Student: What surface of the target does this minibinder cover?

Tutor: A mostly helical face of a DUF2293 domain-containing protein from Hyphomicrobiales, rich in aromatic and other nonpolar side chains. The structures and binding outcomes here are all computed, with no experiment behind them.

Student: The target sequence is: MSKFTYDIAAEHIRRKHPGCPDFVVHYFATEIATRSWQRASLGKAVGITMQNYLRHYMTDYDGLLLSGLGRKEARARVQPLVHAMLAIWKREPTLHTDRLGDDAHGRAGISNDPE

The starting binder is: MEEEEKEIEIIKEALKYMLKKLKEKIKSNPSLSGLLGKIEGLQELVEKMISEDEFDKFGELLSLIFEFQLVVKAGSQ

Structure prediction before any mutation:
């Protein structure tokens, strides 16, 4: 069983999904930190948590299950939507960093203390 | 660097679908009736942004819908 702290999970999400808003990062990192993970890496735990939420609340996945589709087929049917939504979060935020960030630091809030 | 046109269309369909389902859930649950005005406003915004076909704006829309979904989820339980 593995446990991940909020800080480690949040840092991972921000690094892999820089376009993910802070409240979304907070939601997923909290969820990850409250579970015990059976033989999962941090990256796998993050991926499972984010995709599970998107499938259940942002697609018709549950409706497909209720109509009689198997779990594997239902997941396959909605997976393009899940990946498209994740692609949005994988992009760096353009409005914030383009104004304040100026180089390799590219991140608001930490550019003032680059040590 | 993908089939960006395809990805954009999938996102548009997902946004429309999520709004439809959220609106249905709000209308069917009296404890959520206070959200009717907010979902109507969000729907107008999404329809406008979809018609403008601007991918960068979809990130803002997804964030708003995610936030709204969290509120609906909490109110449903």
């Amino acid at each position: 069983m593995s446990k991940f702290t909020y800080d480690i999970a949040a840092e991972h999400i921000r690094r892999k999904h820089p376009g993910c808003p802070d409240f979304v990062v907070h939601y997923f990192a909290t969820e990850i930190a409250t579970r015990s993970w059976q033989r999962a890496s941090l990256g796998k735990a993050v991926g499972i948590t984010m995709q599970n939420y998107l499938r259940h609340y942002m697609t018709d996945y549950d409706g497909l299950l209720l109509s009689g589709l198997g779990r594997k087929e239902a997941r396959a049917r909605v997976q393009p939507l899940v990946h498209a939504m994740l692609a949005i979060w994988k992009r760096e935020p353009t409005l914030h960093t383009d104004r304040l960030g100026d180089d390799a630091h590219g991140r608001a809030g930490i550019s003032n203390d680059p040590e | 660097m993908e089939e960006e046109e395809k990805e954009i269309e999938i996102i548009k369909e997902a946004l429309k679908y999520m709004l439809k389902k959220l609106k249905e859930k709000i209308k069917s649950n009296p404890s959520l009736s206070g959200l009717l005005g907010k979902i109507e406003g969000l729907q107008e915004l999404v329809e406008k942004m979809i018609s403008e076909d601007e991918f960068d704006k979809f990130g803002e829309l997804l964030s708003l819908i995610f936030e709204f979904q969290l509120v609906v989820k909490a109110g449903s339980q």

How do they meet?

Tutor: Binder helix 1 lies along target Pro80, Leu81, Ala84, Met85 and Ile88 and reaches Met58, Thr59 and Asp60. Helix 3 covers the target's aromatics, including Phe23, Tyr27, Tyr53, Tyr57 and Trp89. Each round mutates the working design, meaning the best binder so far.

Student: What does I11F/L70E do to the interaction?

Tutor: It is predicted to loosen it. Binder Ile11 rests on target Ala84 and Ile88, and binder Leu70 on target Phe23, Tyr27 and Tyr53. The variant cannot be placed reliably. A bulky ring or a charge among aromatics could be responsible.

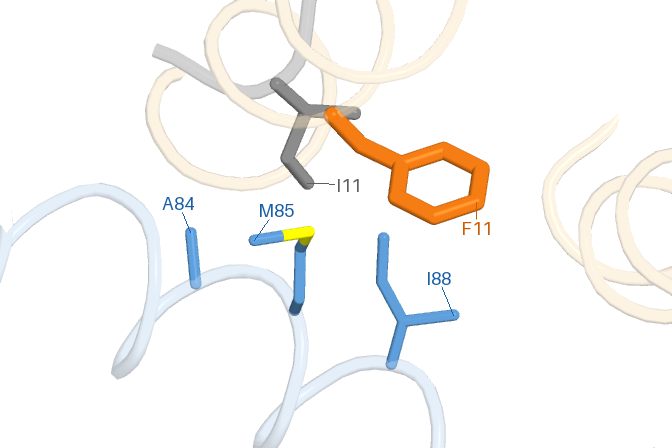
I11F beside target Ala84, Met85 and Ile88, with the old side chain gray, the new one orange and target residues blue. These views use one predicted model apiece and draw its polar contacts as dashes; the discussion ignores those that don't recur across predictions.

Student: Is F55Y/L70V an improvement?

Tutor: No, predicted binding is neither better nor worse. Binder Phe55 only grazes target Arg91, and valine keeps position 70 nonpolar, so both changes may be mild. The variant's placement is uncertain, and it is not kept.

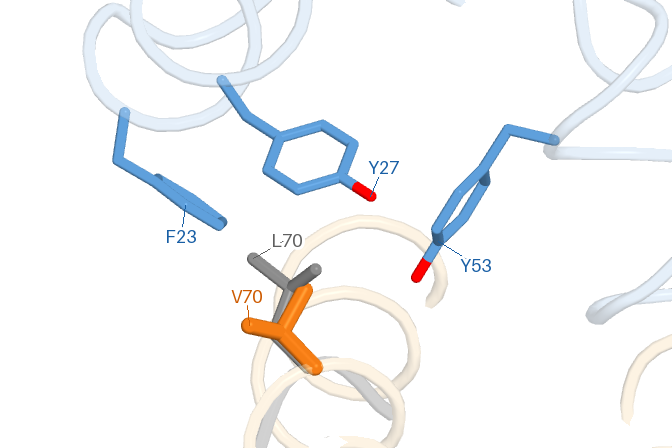
L70V, laid onto the earlier pose, with target Phe23, Tyr27 and Tyr53.

Student: If the working design acquires K73R, which way does binding move?

Tutor: Probably nowhere, by the predictions. Arginine, also long and positive, repeats lysine's hydrogen bond to target Tyr27 and its contact with Tyr57. Binder Ile10 loses touch with target Pro80, and lysine stays.

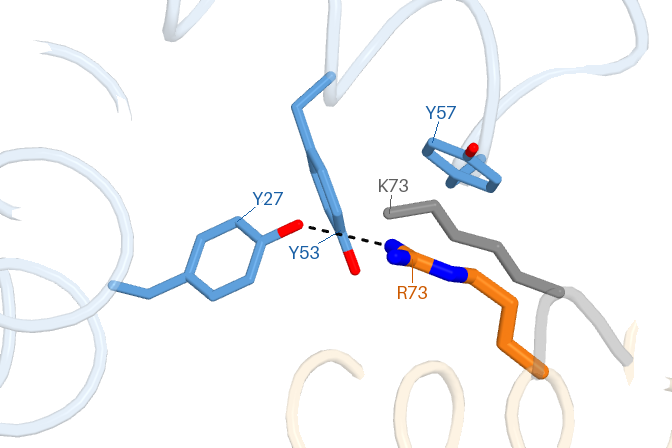
K73R with target Tyr27, Tyr53 and Tyr57.

Student: How does E67L compare with the working design?

Tutor: It is expected to match it. Binder Glu67 lies against target Phe23, so leucine seems a natural partner, but the variant has no dependable pose to explain the lack of gain.

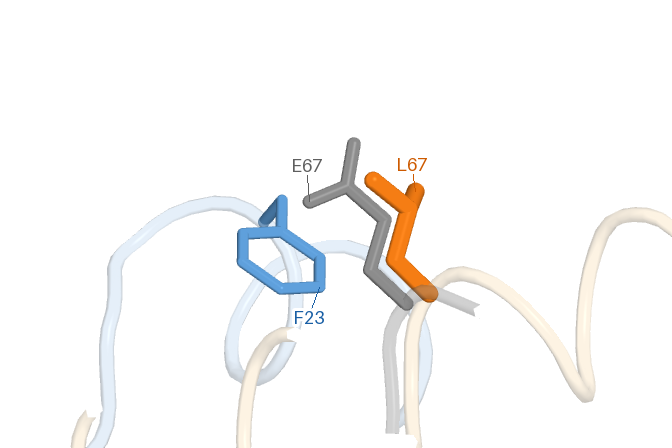
E67L beside target Phe23.

Student: Is F55I an upgrade or a downgrade?

Tutor: Neither; it is a predicted sideways move. The ring's faint touch on target Arg91 gives way to no lasting contact, suggesting that this helix 3 position contributes little at this stage.

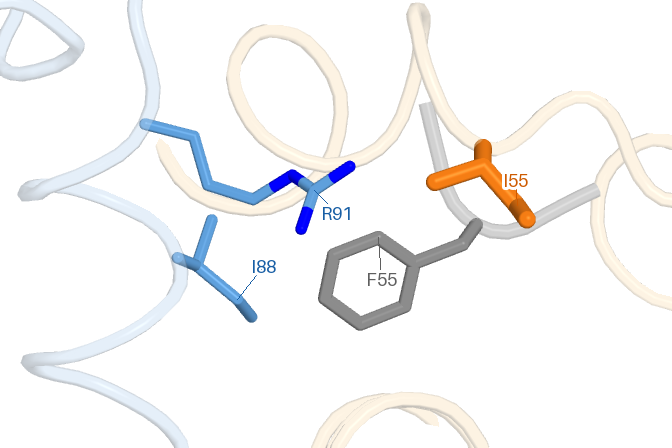
F55I near target Ile88 and Arg91.

Student: What happens to the interaction with Y17E/F66P?

Tutor: The modelled interaction loosens. Binder Tyr17 touches target Thr59 and hydrogen-bonds to Asp60, while binder Phe66 nestles among target Phe23, Val24, Tyr27, Phe28, Tyr53, Met58 and Trp89. No trustworthy pose emerges afterward. Glutamate may repel the aspartate, and proline both removes the ring and tends to break helices, but the effects cannot be separated.

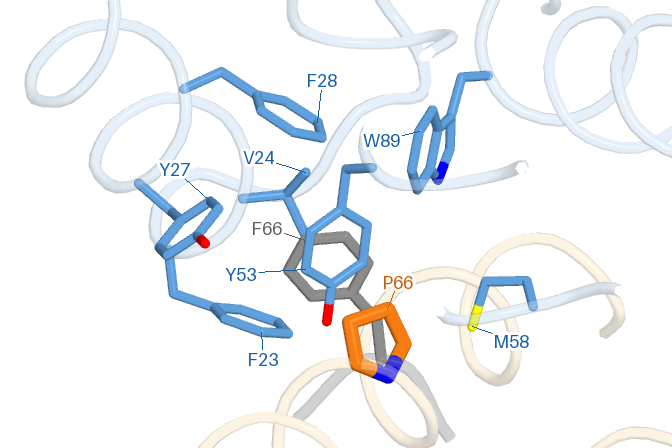
F66P, laid onto the earlier pose, with target residues including Phe23, Phe28, Tyr53 and Trp89.

Student: Does Q69K improve binding?

Tutor: No, it is a predicted regression. Binder Gln69, on helix 3, sits against target Tyr57 and Met58. The lysine's position is unresolved, though a charge may suit that spot less than a neutral amide.

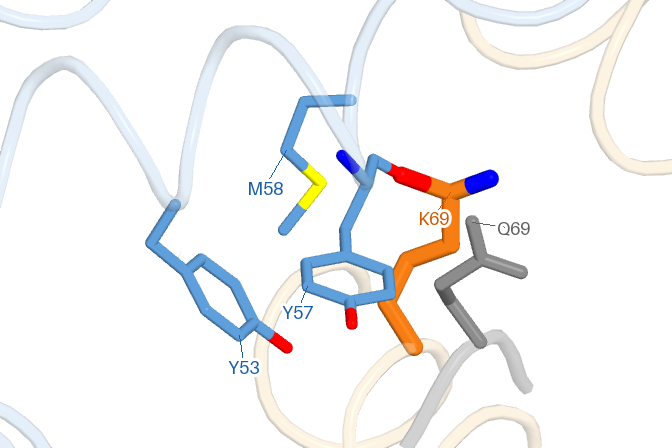
Q69K with target Tyr53, Tyr57 and Met58.

Student: Which way would binding move with I10N/Y17F?

Tutor: Upward, in the predictions, and this becomes the working design. On helix 1, Asn10 keeps isoleucine's contact with target Pro80 but drops Leu81. Binder Phe17 still covers target Thr59 and Asp60 without the hydrogen bond, and binder Ala14 gains target Met85. The helix may seat better, though neither mutation can take the credit alone.

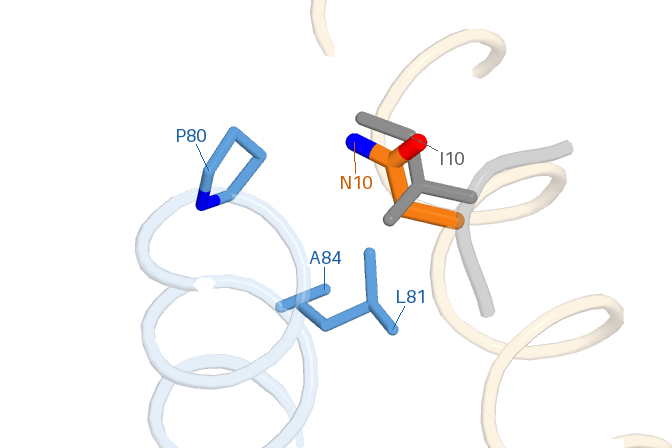
I10N with target Pro80, Leu81 and Ala84.

Student: How does I65F/F66W fare against that design?

Tutor: It is predicted to underperform by a wide margin. Binder Ile65 has no stable target contact beforehand, whereas Phe66 is surrounded by the target's aromatic pocket. The variant finds no reliable placement. Enlarging adjacent side chains may overcrowd the interface.

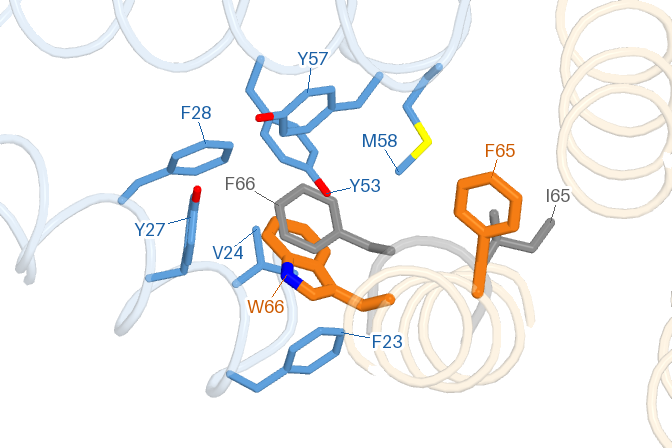
I65F/F66W with target residues including Phe23, Tyr27, Tyr53 and Tyr57.

Student: Is F66L alone an upgrade or a downgrade?

Tutor: A predicted downgrade. Leucine holds target Tyr53 and Trp89 and picks up Met58, but loses Phe23, Val24, Tyr27 and Phe28. Being nonpolar seems insufficient: the pocket apparently prefers phenylalanine's reach and flat shape.

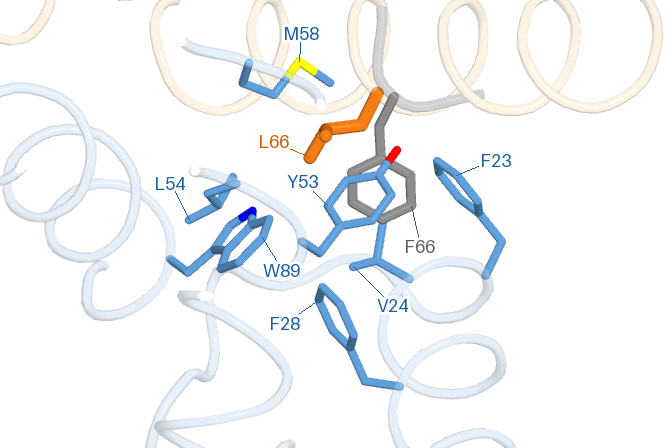
F66L with target residues including Phe23, Tyr53, Met58 and Trp89.

Student: What does L62F do to the interaction?

Tutor: It tightens the modelled interaction and is carried forward. Binder Leu62, on helix 3, touches target Met85, Ile88 and Trp89. Phenylalanine keeps those and adds Leu54 and Met58, plausibly filling spare nonpolar space. The binder also shifts, and its Glu60 meets target Leu100.

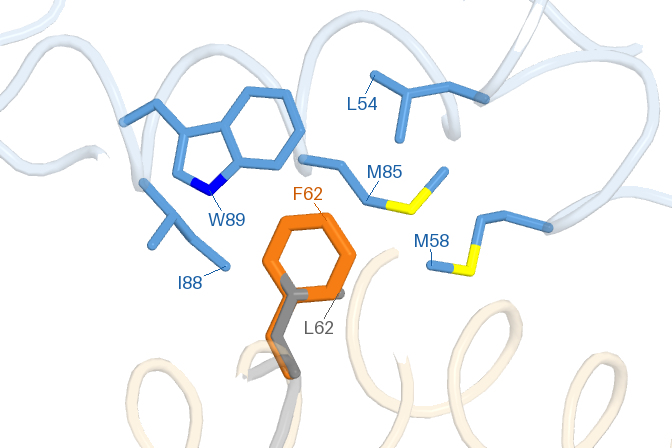
L62F, with the old binder laid onto the new pose, beside target Leu54, Met58, Met85, Ile88 and Trp89.

Student: Is L45S/E60R an improvement?

Tutor: No, computed binding is about level, so neither is kept. Position 45, on binder helix 2, has no consistent target contact either way, and Arg60 loses target Leu100. The pose moves, giving helix 1 more contact with target Met58 and Met85 while helix 3 gives up some with Tyr57 and Met58. These changes may cancel.

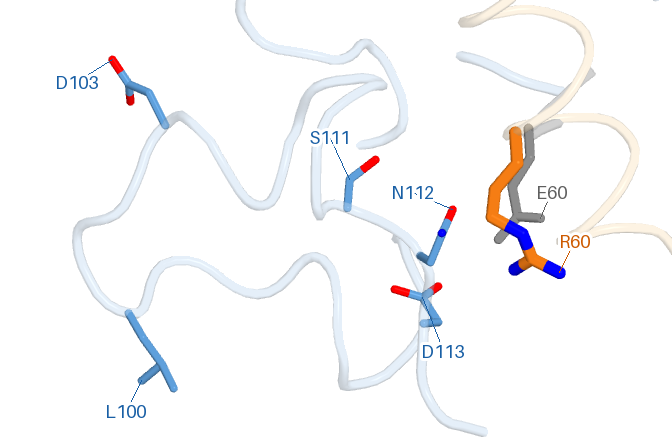
E60R with target residues including Leu100, Asp103 and Asp113.

Student: If this working design acquires K73R, where does binding go?

Tutor: It is again expected to stay flat. Either side chain hydrogen-bonds to target Tyr27 and leans on Tyr57, so arginine appears to add nothing.

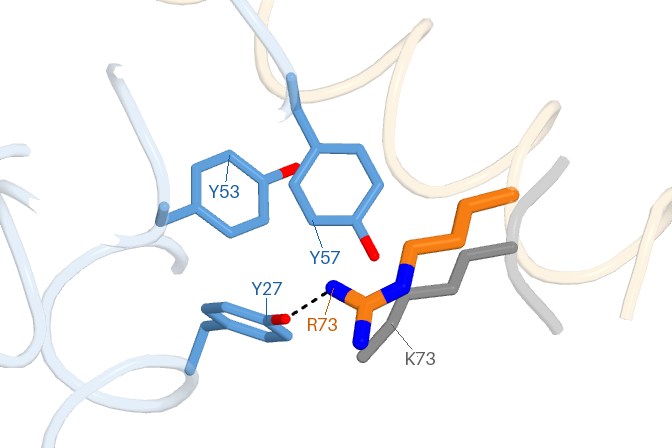
K73R beside target Tyr27, Tyr53 and Tyr57.

Student: How does E60I compare?

Tutor: It matches the working design in the predictions. Glutamate's contact with target Leu100 is replaced by a light brush against His96. With negative, positive and nonpolar residues faring alike, binder position 60 looks peripheral.

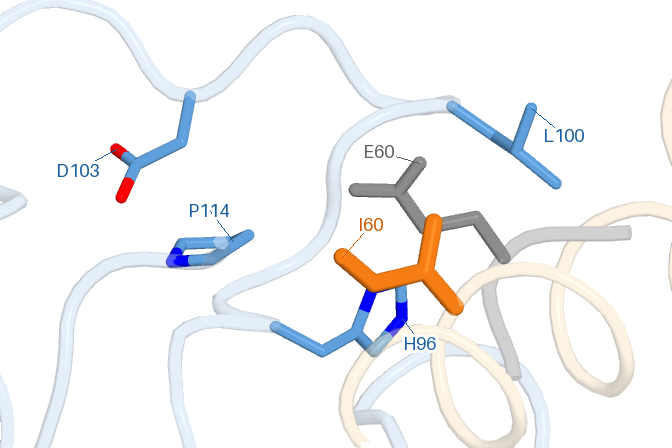
E60I with target His96, Leu100, Asp103 and Pro114.

Student: Is A14V an upgrade or a downgrade?

Tutor: A predicted upgrade, and it is kept. Binder Ala14 reaches target Met85, while valine spans both Leu81 and Met85, probably closing a small nonpolar gap under helix 1. Elsewhere, binder Met18 gains target Tyr57, Glu60 leaves target Leu100, and Lys73 trades its hydrogen bond to target Tyr27 for contact with Tyr53.

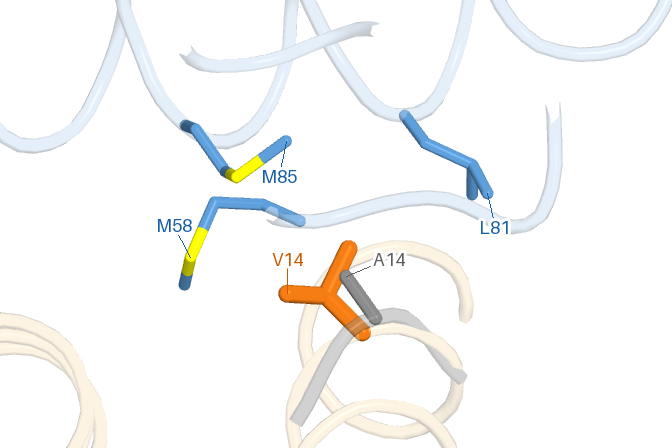
A14V with target Met58, Leu81 and Met85.

Student: What does E7N/M18V do to the interaction?

Tutor: It is predicted to tighten it, and both join the working design. Binder Asn7 keeps target Ala84 but loses glutamate's salt bridge to Arg91. Binder Val18 keeps target Met58 but loses Tyr57. Those losses do not explain the gain. Perhaps shorter side chains let the binder settle, since its Ile11 now reaches target Met85 and its Gln69 hydrogen-bonds to the backbone of target Tyr57.

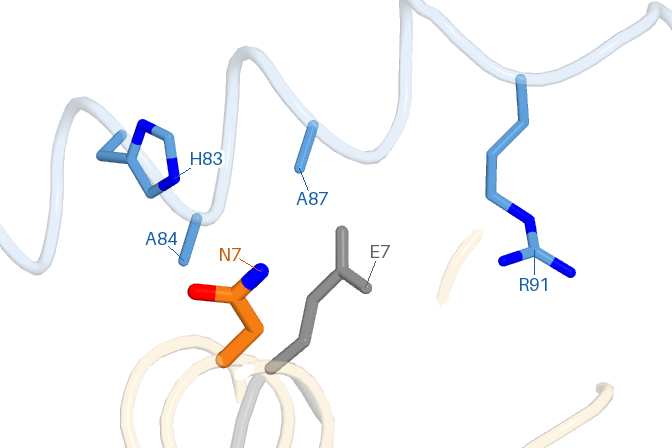
E7N with target His83, Ala84, Ala87 and Arg91.

Student: Does I65Y/K73M improve binding?

Tutor: No, it is a large predicted regression. Binder Ile65 only skims target Met58, while tyrosine presses against it and hydrogen-bonds to the backbone of target Tyr57. However, binder Gln69 loses its own bond to that backbone, and Met73 lacks lysine's contact with Tyr57. Binder Phe62 also loses target Ile88, which binder Phe58 now touches, and Phe66 loses target Trp89. The tyrosine may pry helix 3 out of position, but either mutation could contribute.

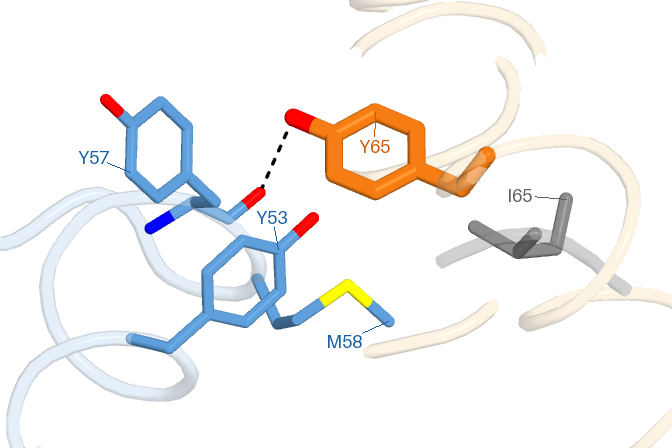
I65Y, with the old binder laid onto the new pose, beside target Tyr53, Tyr57 and Met58.

Student: Which way would binding move with S63N?

Tutor: Upward, by the predictions, so it is kept. Binder Ser63 hardly reaches target Pro21 and Phe23. Asparagine rests on Pro21 and hydrogen-bonds to target Trp89, its longer amide plausibly reaching the ring NH. Binder Phe55 also gains target Ala87 and Ile88, and Phe66 gains target Met58.

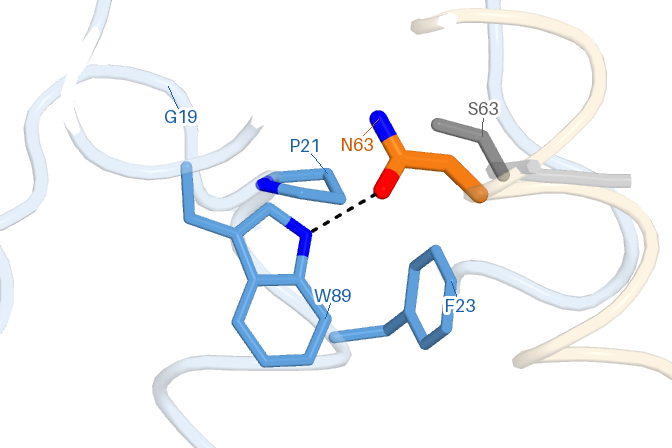
S63N with target Gly19, Pro21, Phe23 and Trp89.

Student: Which design is best overall?

Tutor: The one carrying E7N/I10N/A14V/Y17F/M18V/L62F/S63N. Its predicted binding is far better than the starting design's, and its interface is modelled with confidence.

Its sequence is: MEEEEKNIENIKEVLKFVLKKLKEKIKSNPSLSGLLGKIEGLQELVEKMISEDEFDKFGELFNLIFEFQLVVKAGSQ

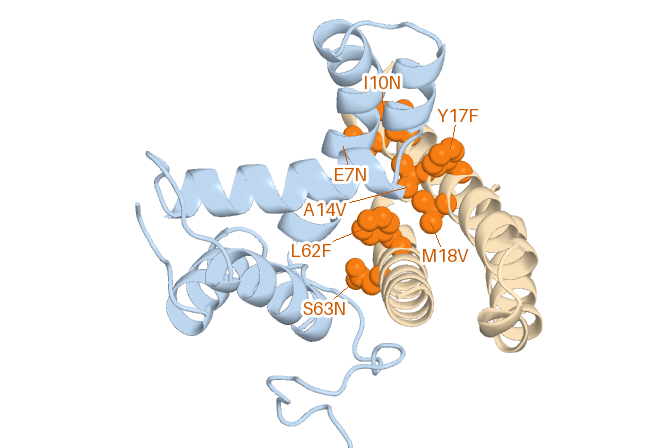
The final complex, with the target pale blue, the binder pale orange and side chains that differ from the start as orange spheres.

Student: So what does this target want from a binder?

Tutor: The predictions favor a nonpolar center of well-fitted side chains. On helix 3, that means Phe66 in the pocket lined by target Phe23, Phe28, Tyr53 and Trp89, and Phe62 against target Met58, Met85, Ile88 and Trp89, with nonpolar Leu70 alongside. On helix 1, they favor Val14 over target Leu81 and Met85, next to binder Ile11. Binder Asn10 with Phe17, and Asn7 with Val18, are supported only as pairs.

Around that center they favor hydrogen bonds: binder Asn63 to target Trp89, Gln69 to target Tyr53 and the Tyr57 backbone, and lysine or arginine at 73 to target Tyr27. Binder Glu4 and Asp56 form salt bridges with target Arg91, though their contribution is untested.

They disfavor leucine at binder position 66 and lysine at 69. They also caution against extra bulk at 11, 65 or 66, proline at 66, glutamate at 17 or 70, and methionine at 73, although each of those warnings comes from paired mutations.